Researcher: The target is the archaeal UPF0235 protein HA254_00105, possibly just one domain of it: MVIDSQNAELDLEIIANSREFGIAGFNPWTNALRVKVKAKPLKGEANREILNGLAEIFGRKTEIIRGEKNRKKRILVKGISWPELKKLIQAIQKT

The starting binder is a nanobody, numbered sequentially along its chain: QVQLQESGGGLVQAGGSLRLSCAASGRTSSIAVVGWFRQAPGTEREFVAAISVSDVGPYYADSVKGRFTISIDKAKNTVYLQMNSLKPEDTAVYYCAARLKGNYDPDNPYWGQGTQVTVSS

Folding the sequences together gives this model.
């Protein structure tokens, strides 16, 4: 049986030079997930840290599909619908 | 076609509390997100808190986490900002703003007129 692969797009606001990687919350005003990274902004290390860290948290592959060179990026989260991703984000924020 | 009116501002001593209200009228069923912003003299308007009508829970600026709580009463079309443990640095004009369903542009929302909050030391 072919599994329908739904993907969700998620906007990110990156907070660079943090002490540790982590999710700082979801801002419904900007419709973006705030993500702390240890790496410097706009470097390949920051993008690798973002993709690896969020893939682990979501349990899904991620890729950057649009990125500004400052703090705003858009990623694709594979194999999940937007309603399901919202539930994951809500669950993460409650911990 | 959405109108917002803030209320509840005033003068309060440091350590005190205020509750701001943002009453919405007009096509209120079109509202997706309500945010609170503030602006002190000589500064840019800064984000304080936001709440989605139907999605993920509230979100706060780091400077207000643990002291401010945003909530919504859908029956009254009103969003509240409970401000506790107020500091002189919280002195500003507070504005509420609304973004409509289907609109992801945070730069063109509907704005209220603002309410002054003054925190004396």
């Amino acid at each position: 049986m072919v599994i329908d692969s739904q993907n969700a797009e998620l906007d990110l606001e990156i907070i660079a030079n943090s002490r540790e990687f982590g999710i700082a919350g979801f801002n419904p005003w900007t419709n973006a997930l705030r993500v702390k990274v240890k790496a410097k902004p706009l470097k390949g290390e920051a993008n690798r840290e973002i993709l690896n860290g969020l893939a682990e948290i979501f349990g899904r592959k991620t890729e950057i599909i649009r990125g500004e060179k400052n703090r705003k990026k858009r990623i694709l989260v594979k194999g999940i619908s937007w309603p399901e991703l919202k539930k994951l984000i809500q669950a993460i924020q409650k911990t | 076609q959405v109108q917002l009116q803030e209320s509840g501002g005033g003068l309060v001593q440091a350590g005190g509390s205020l509750r701001l209200s943002c009453a919405a009228s007009g096509r209120t069923s079109s509202i997706a997100v309500v945010g609170w912003f503030r602006q002190a003299p000589g500064t840019e308007r800064e984000f304080v808190a936001a709440i989605s009508v139907s999605d993920v829970g509230p979100y706060y600026a780091d400077s207000v986490k643990g002291r401010f709580t945003i909530s919504i009463d859908k029956a009254k079309n009103t969003v509240y900002l409970q401000m506790n443990s107020l500091k002189p640095e919280d002195t500003a004009v507070y504005y509420c703003a609304a973004r409509l369903k289907g609109n992801y542009d945070p730069d063109n929302p509907y704005w209220g007129q603002g309410t002054q909050v003054t925190v004396s030391s």

Where does it sit?

Modeller: Over the target's Pro28–Trp29 loop, the neighbouring strand residues Gly25, Phe26, Asn27 and Arg34, and Lys86 and Gln90 on a helix. All structures and outcomes here are computed predictions, not laboratory measurements.

Researcher: Binder Arg99, in CDR3, lies against target Trp29 and hydrogen-bonds to the backbone there and at Pro28. Is R99K expected to enhance or reduce affinity?

Modeller: It is expected to enhance it, so this variant becomes the parent. Lysine keeps only the Trp29 contacts. Binder Asp55 gains packing and a hydrogen bond with target Gln90, while binder Tyr59 loses its bond to target Arg34. The slimmer side chain may let the nanobody settle differently.

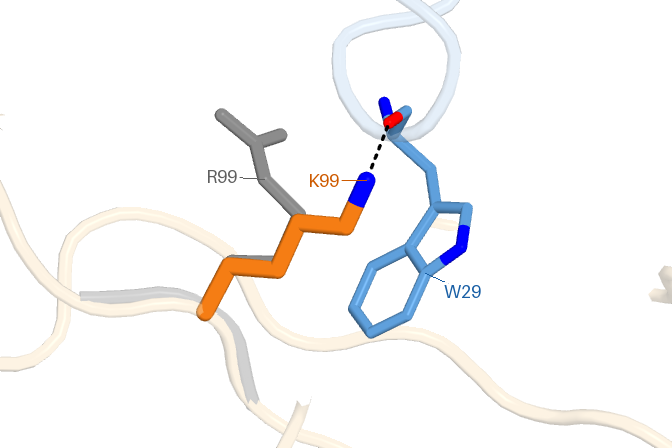
R99K beside target Trp29, with the old side chain gray, the new one orange and target residues blue. Here and below, any dashes link polar atoms that lie close in one sampled model; the text goes by what most predictions agree on, which may be fewer bonds.

Researcher: Binder Tyr59, in CDR2, covers target Phe26 to Pro28; binder Tyr104 has no steady contact. Is the binder improved by Y59R/Y104S?

Modeller: It appears not; predicted binding worsens greatly, and no reliable pose emerges. Losing the ring at 59 is a plausible cause, though the mutations aren't separated.

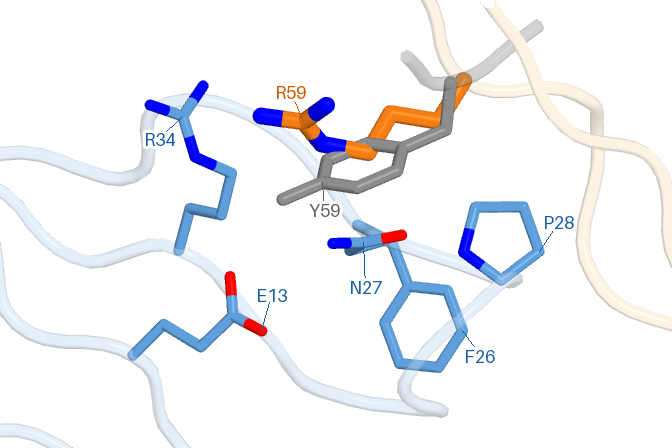
Y59R with target Phe26, Asn27, Pro28 and Arg34.

Researcher: Does G35Y/Y59E/Y104I represent an improvement? It replaces those same tyrosines and binder Gly35, which grazes target Trp29.

Modeller: No, a large predicted regression, with no dependable placement. Tyrosine at 35 may crowd the tryptophan, and glutamate is probably a poor substitute for a flat ring.

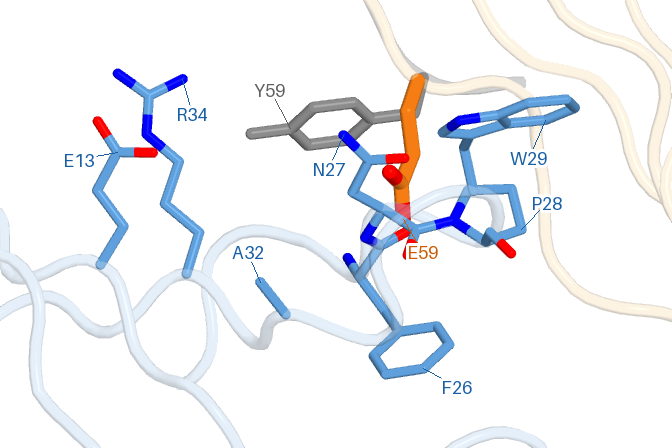
Y59E with target Phe26, Asn27, Pro28 and Arg34.

Researcher: Neither Ala32 in CDR1 nor Pro58 in CDR2 steadily touches the target. Before I order A32E/P58A, does it hurt binding?

Modeller: No, it is predicted to help, and both mutations join the parent. Glu32 forms a salt bridge with target Lys86, and binder Ser52 now meets target Pro28. The charge pair is the likeliest explanation, but Ala58, still out of contact, could alter the loop's shape.

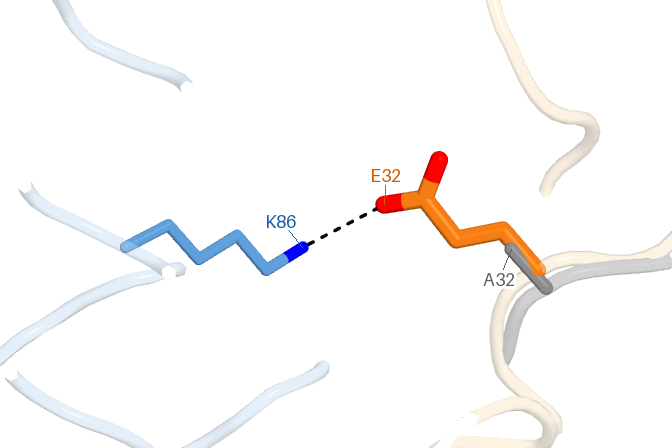
A32E with target Lys86.

Researcher: Binder Ala98 only brushes target Trp29. What is A98R expected to do to affinity?

Modeller: Reduce it. Arginine makes the same marginal contact, so the contacts don't explain the loss.

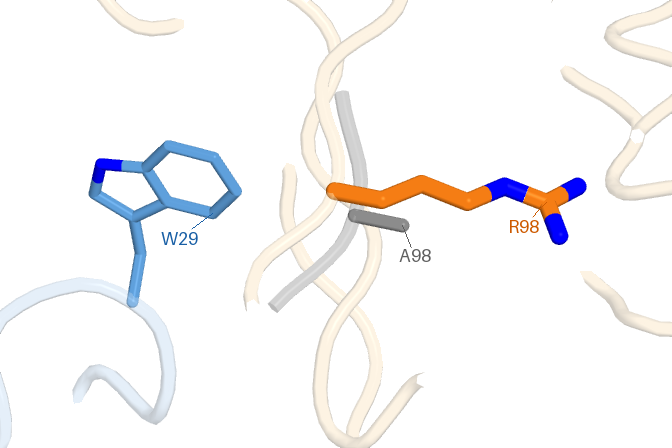
A98R with target Trp29.

Researcher: Binder Val34 skims target Trp29, binder Ala97 packs against it, and binder Tyr59 now spans target Gly25 to Pro28. Does V34T/Y59G/A97S improve things?

Modeller: Apparently not; modelled binding weakens. Thr34 and Ser97 keep their predecessors' contacts, and binder Ala50 reaches target Trp29, but Gly59 hardly meets the strand. The salt bridge to target Lys86 goes, as does some packing on target Pro28 and Gln90. Removing the ring may loosen the whole interface.

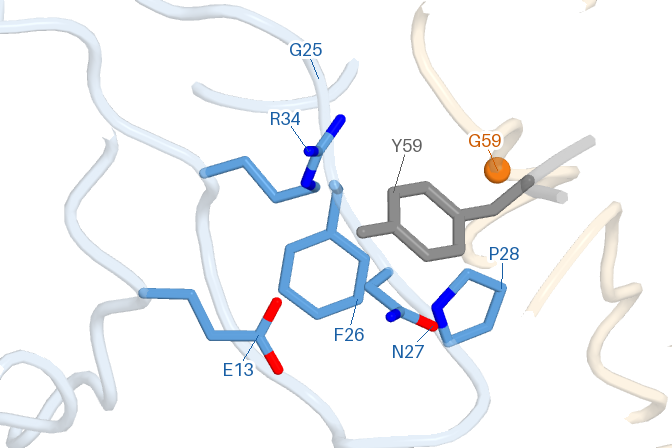
Y59G with target Gly25 to Pro28 and Arg34.

Researcher: Is Y59T/K99S an improvement? It replaces the ring on the target strand and the lysine bonded to target Trp29's backbone.

Modeller: No, a severe predicted regression, without a credible pose. Both replacements are short, so two supports probably disappear together.

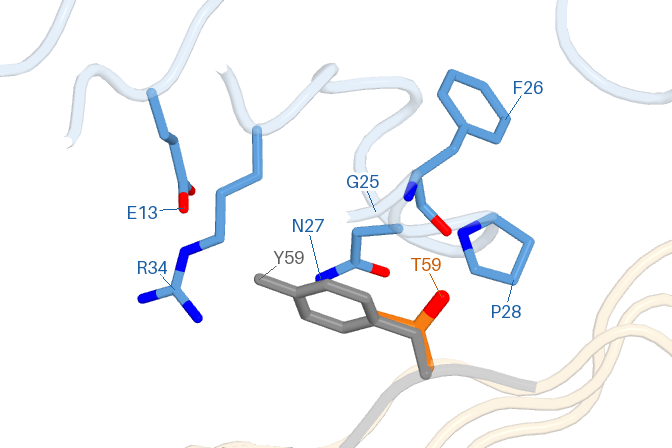
Y59T with target Gly25 to Pro28 and Arg34.

Researcher: Binder Ile51 just grazes target Pro28, and binder Tyr59 lies along the strand. Would I51V/Y59W hurt binding?

Modeller: Yes, predicted binding suffers. Val51 stays peripheral, and Trp59 keeps the tyrosine's contacts while adding target Arg34. However, binder Phe47 leaves target Asn27 and binder Ala50 leaves target Pro28. The larger ring may push its neighbours away.

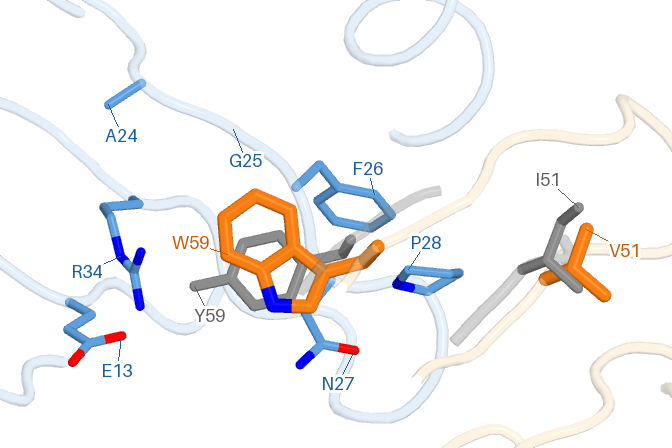
Y59W and I51V with target Gly25 to Pro28 and Arg34.

Researcher: Binder Asp55 hydrogen-bonds to target Gln90, binder Gly35 borders target Trp29, and Tyr59 covers the strand. Should G35Y/D55N/Y59T enhance or reduce affinity?

Modeller: A sharp reduction is expected, and the pose becomes uncertain. Added bulk at 35 and the missing ring at 59 are both suspects, and Asn55's share is unknown.

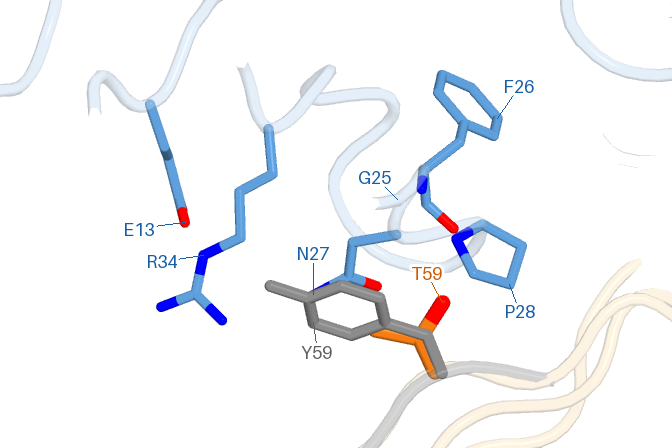
Y59T with target Gly25 to Pro28 and Arg34.

Researcher: Binder Ala50 rests on target Pro28, while binder Val34 and Ile51 have only glancing contacts. Is the binder improved by V34Q/A50G/I51V?

Modeller: It appears not; it is predicted to be far worse, with no trustworthy pose. Glycine removes the methyl group against the proline, and glutamine may disturb the nanobody's own core.

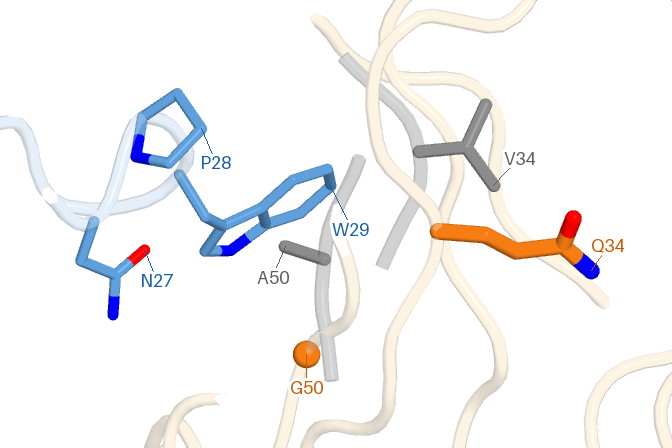
A50G and V34Q with target Asn27, Pro28 and Trp29.

Researcher: Binder Ala97 sits against target Trp29. Does A97Y represent an improvement?

Modeller: No, a large predicted regression, with no convincing placement. Tyrosine probably fills the space that the tryptophan needs.

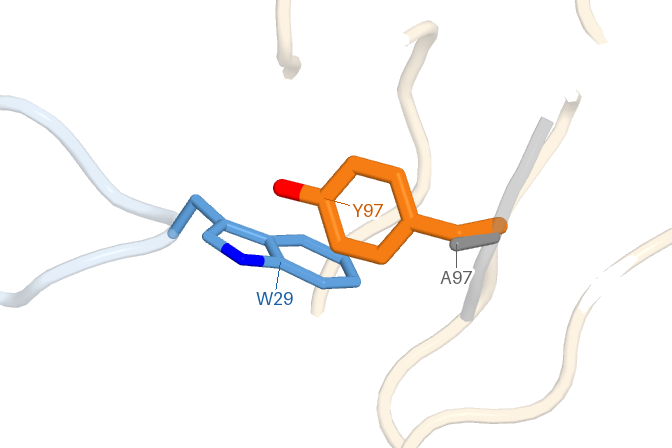
A97Y with target Trp29.

Researcher: Before I order A97V, at that same contact with target Trp29, does it hurt?

Modeller: Yes, modelled binding suffers, though less than with tyrosine. Valine still meets the tryptophan, but binder Phe47 loses target Asn27. Even two extra methyl groups seem enough to shift the fit.

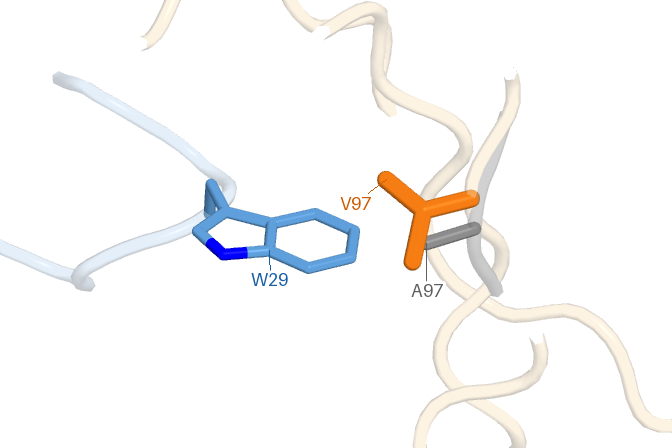
A97V with target Trp29.

Researcher: Binder Gly35 and Ala98 lightly touch target Trp29, and binder Asp55 bonds to target Gln90. Is G35A/D55N/A98F expected to enhance or reduce affinity?

Modeller: To reduce it. Ala35 packs against the tryptophan and Phe98 remains marginal, while Asn55 loses the hydrogen bond and most contact with Gln90. Charged aspartate may be the better acceptor, though no variant isolates it.

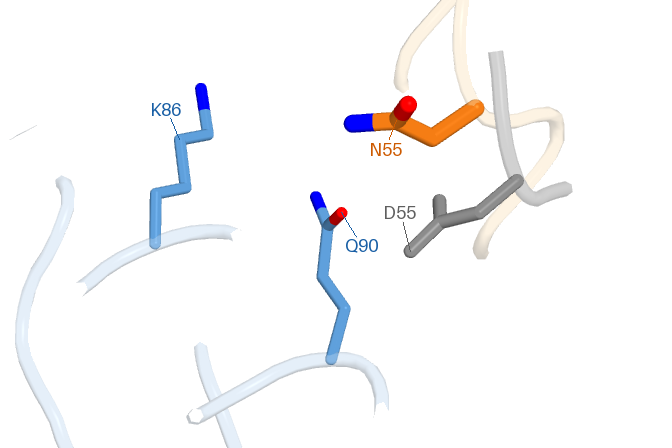
D55N with target Lys86 and Gln90.

Researcher: Binder Gly57 skims target Pro28, binder Tyr59 covers target Gly25 to Pro28, and binder Asp107 has no steady contact. Does G57S/Y59F/D107G improve the binder?

Modeller: It appears so in the prediction, and this becomes the parent. Phe59 covers Gly25 to Asn27 but no longer Pro28; the other two positions gain no contacts. The hydroxyl seems dispensable, but the contacts neither explain the gain nor assign it to one mutation.

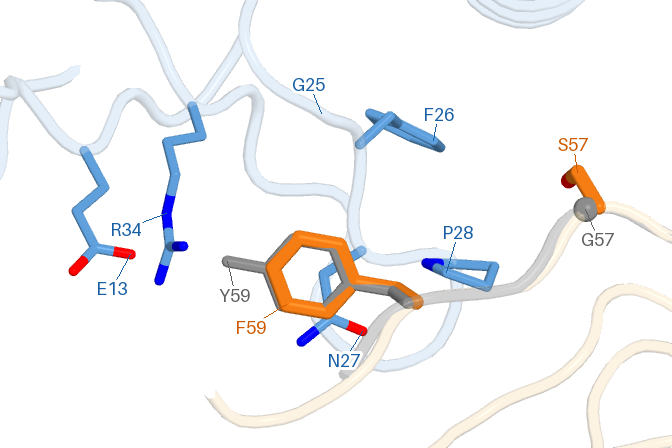
Y59F and G57S with target Gly25 to Pro28 and Arg34.

Researcher: Binder Lys99 still packs against target Trp29 and bonds to its backbone. Is K99L an improvement?

Modeller: No, a large predicted regression. Leucine touches target Pro28 and Trp29, but its side chain cannot hydrogen-bond. Binder Ala50 shifts from Pro28 to Trp29, binder Ser52 leaves Pro28, and binder Asp55 stops packing on target Gln90. A long hydrogen-bond donor probably holds the loop in register.

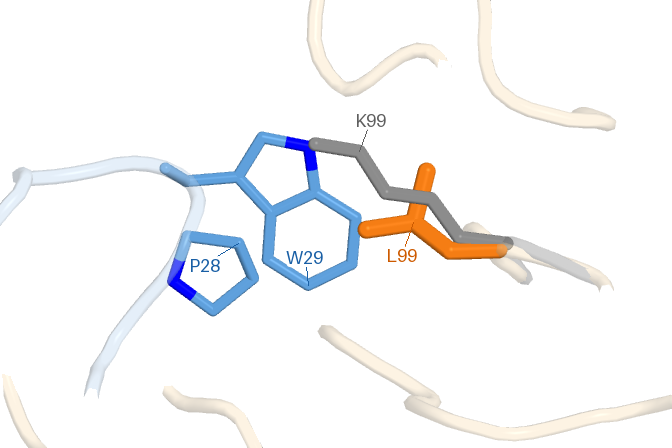
K99L with target Pro28 and Trp29.

Researcher: Binder Val34 grazes target Trp29, and binder Ser57 grazes target Pro28. Would V34I/S57E hurt binding?

Modeller: Yes, predicted binding suffers badly. Both contacts remain faint, and Glu57 comes near target Lys94 without forming a salt bridge. The contacts leave so large a drop unexplained.

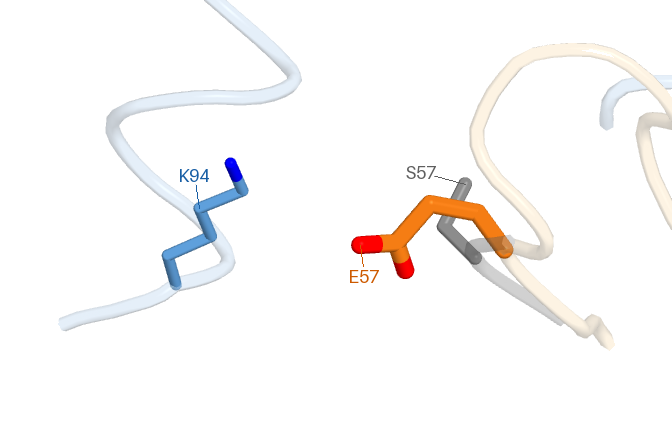
S57E with target Lys94.

Researcher: Which design comes out best overall?

Modeller: The one carrying A32E/G57S/P58A/Y59F/R99K/D107G. It is predicted to bind far better than the start, although confidence in its interface is only moderate.

Its sequence is: QVQLQESGGGLVQAGGSLRLSCAASGRTSSIEVVGWFRQAPGTEREFVAAISVSDVSAFYADSVKGRFTISIDKAKNTVYLQMNSLKPEDTAVYYCAAKLKGNYDPGNPYWGQGTQVTVSS

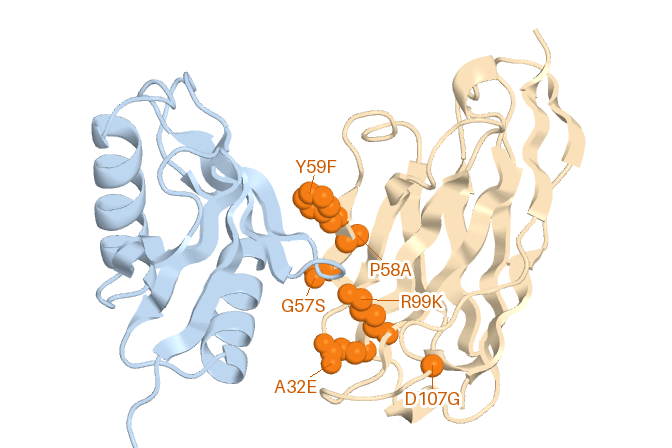
The final complex, target pale blue and binder pale orange, with side chains that differ from the start as orange spheres.

Researcher: What does this target want from a binder?

Modeller: The predictions favor a snug, largely nonpolar cradle for target Pro28 and Trp29, built from binder Val33, Phe37, Ala50, Ser52, Ala97 and Pro109. Position 97 does best kept small, and 99 suits lysine, which offers both packing and a backbone hydrogen bond. These two positions have the clearest evidence, from single mutations.

Along the target strand, the predictions favor phenylalanine or tyrosine at binder 59, with binder Phe47 against target Asn27. At the rim they favor acidic binder residues: Glu32 for target Lys86, Asp55 for target Gln90, and Asp62 for target Arg34, although binder Lys65 leaves a like charge near that arginine.

They argue against bulk at binder 97 or 98 and leucine at 99. Less certainly, since these come in combinations, they also disfavor tryptophan or a non-aromatic residue at 59, tyrosine at 35, and replacing Val34.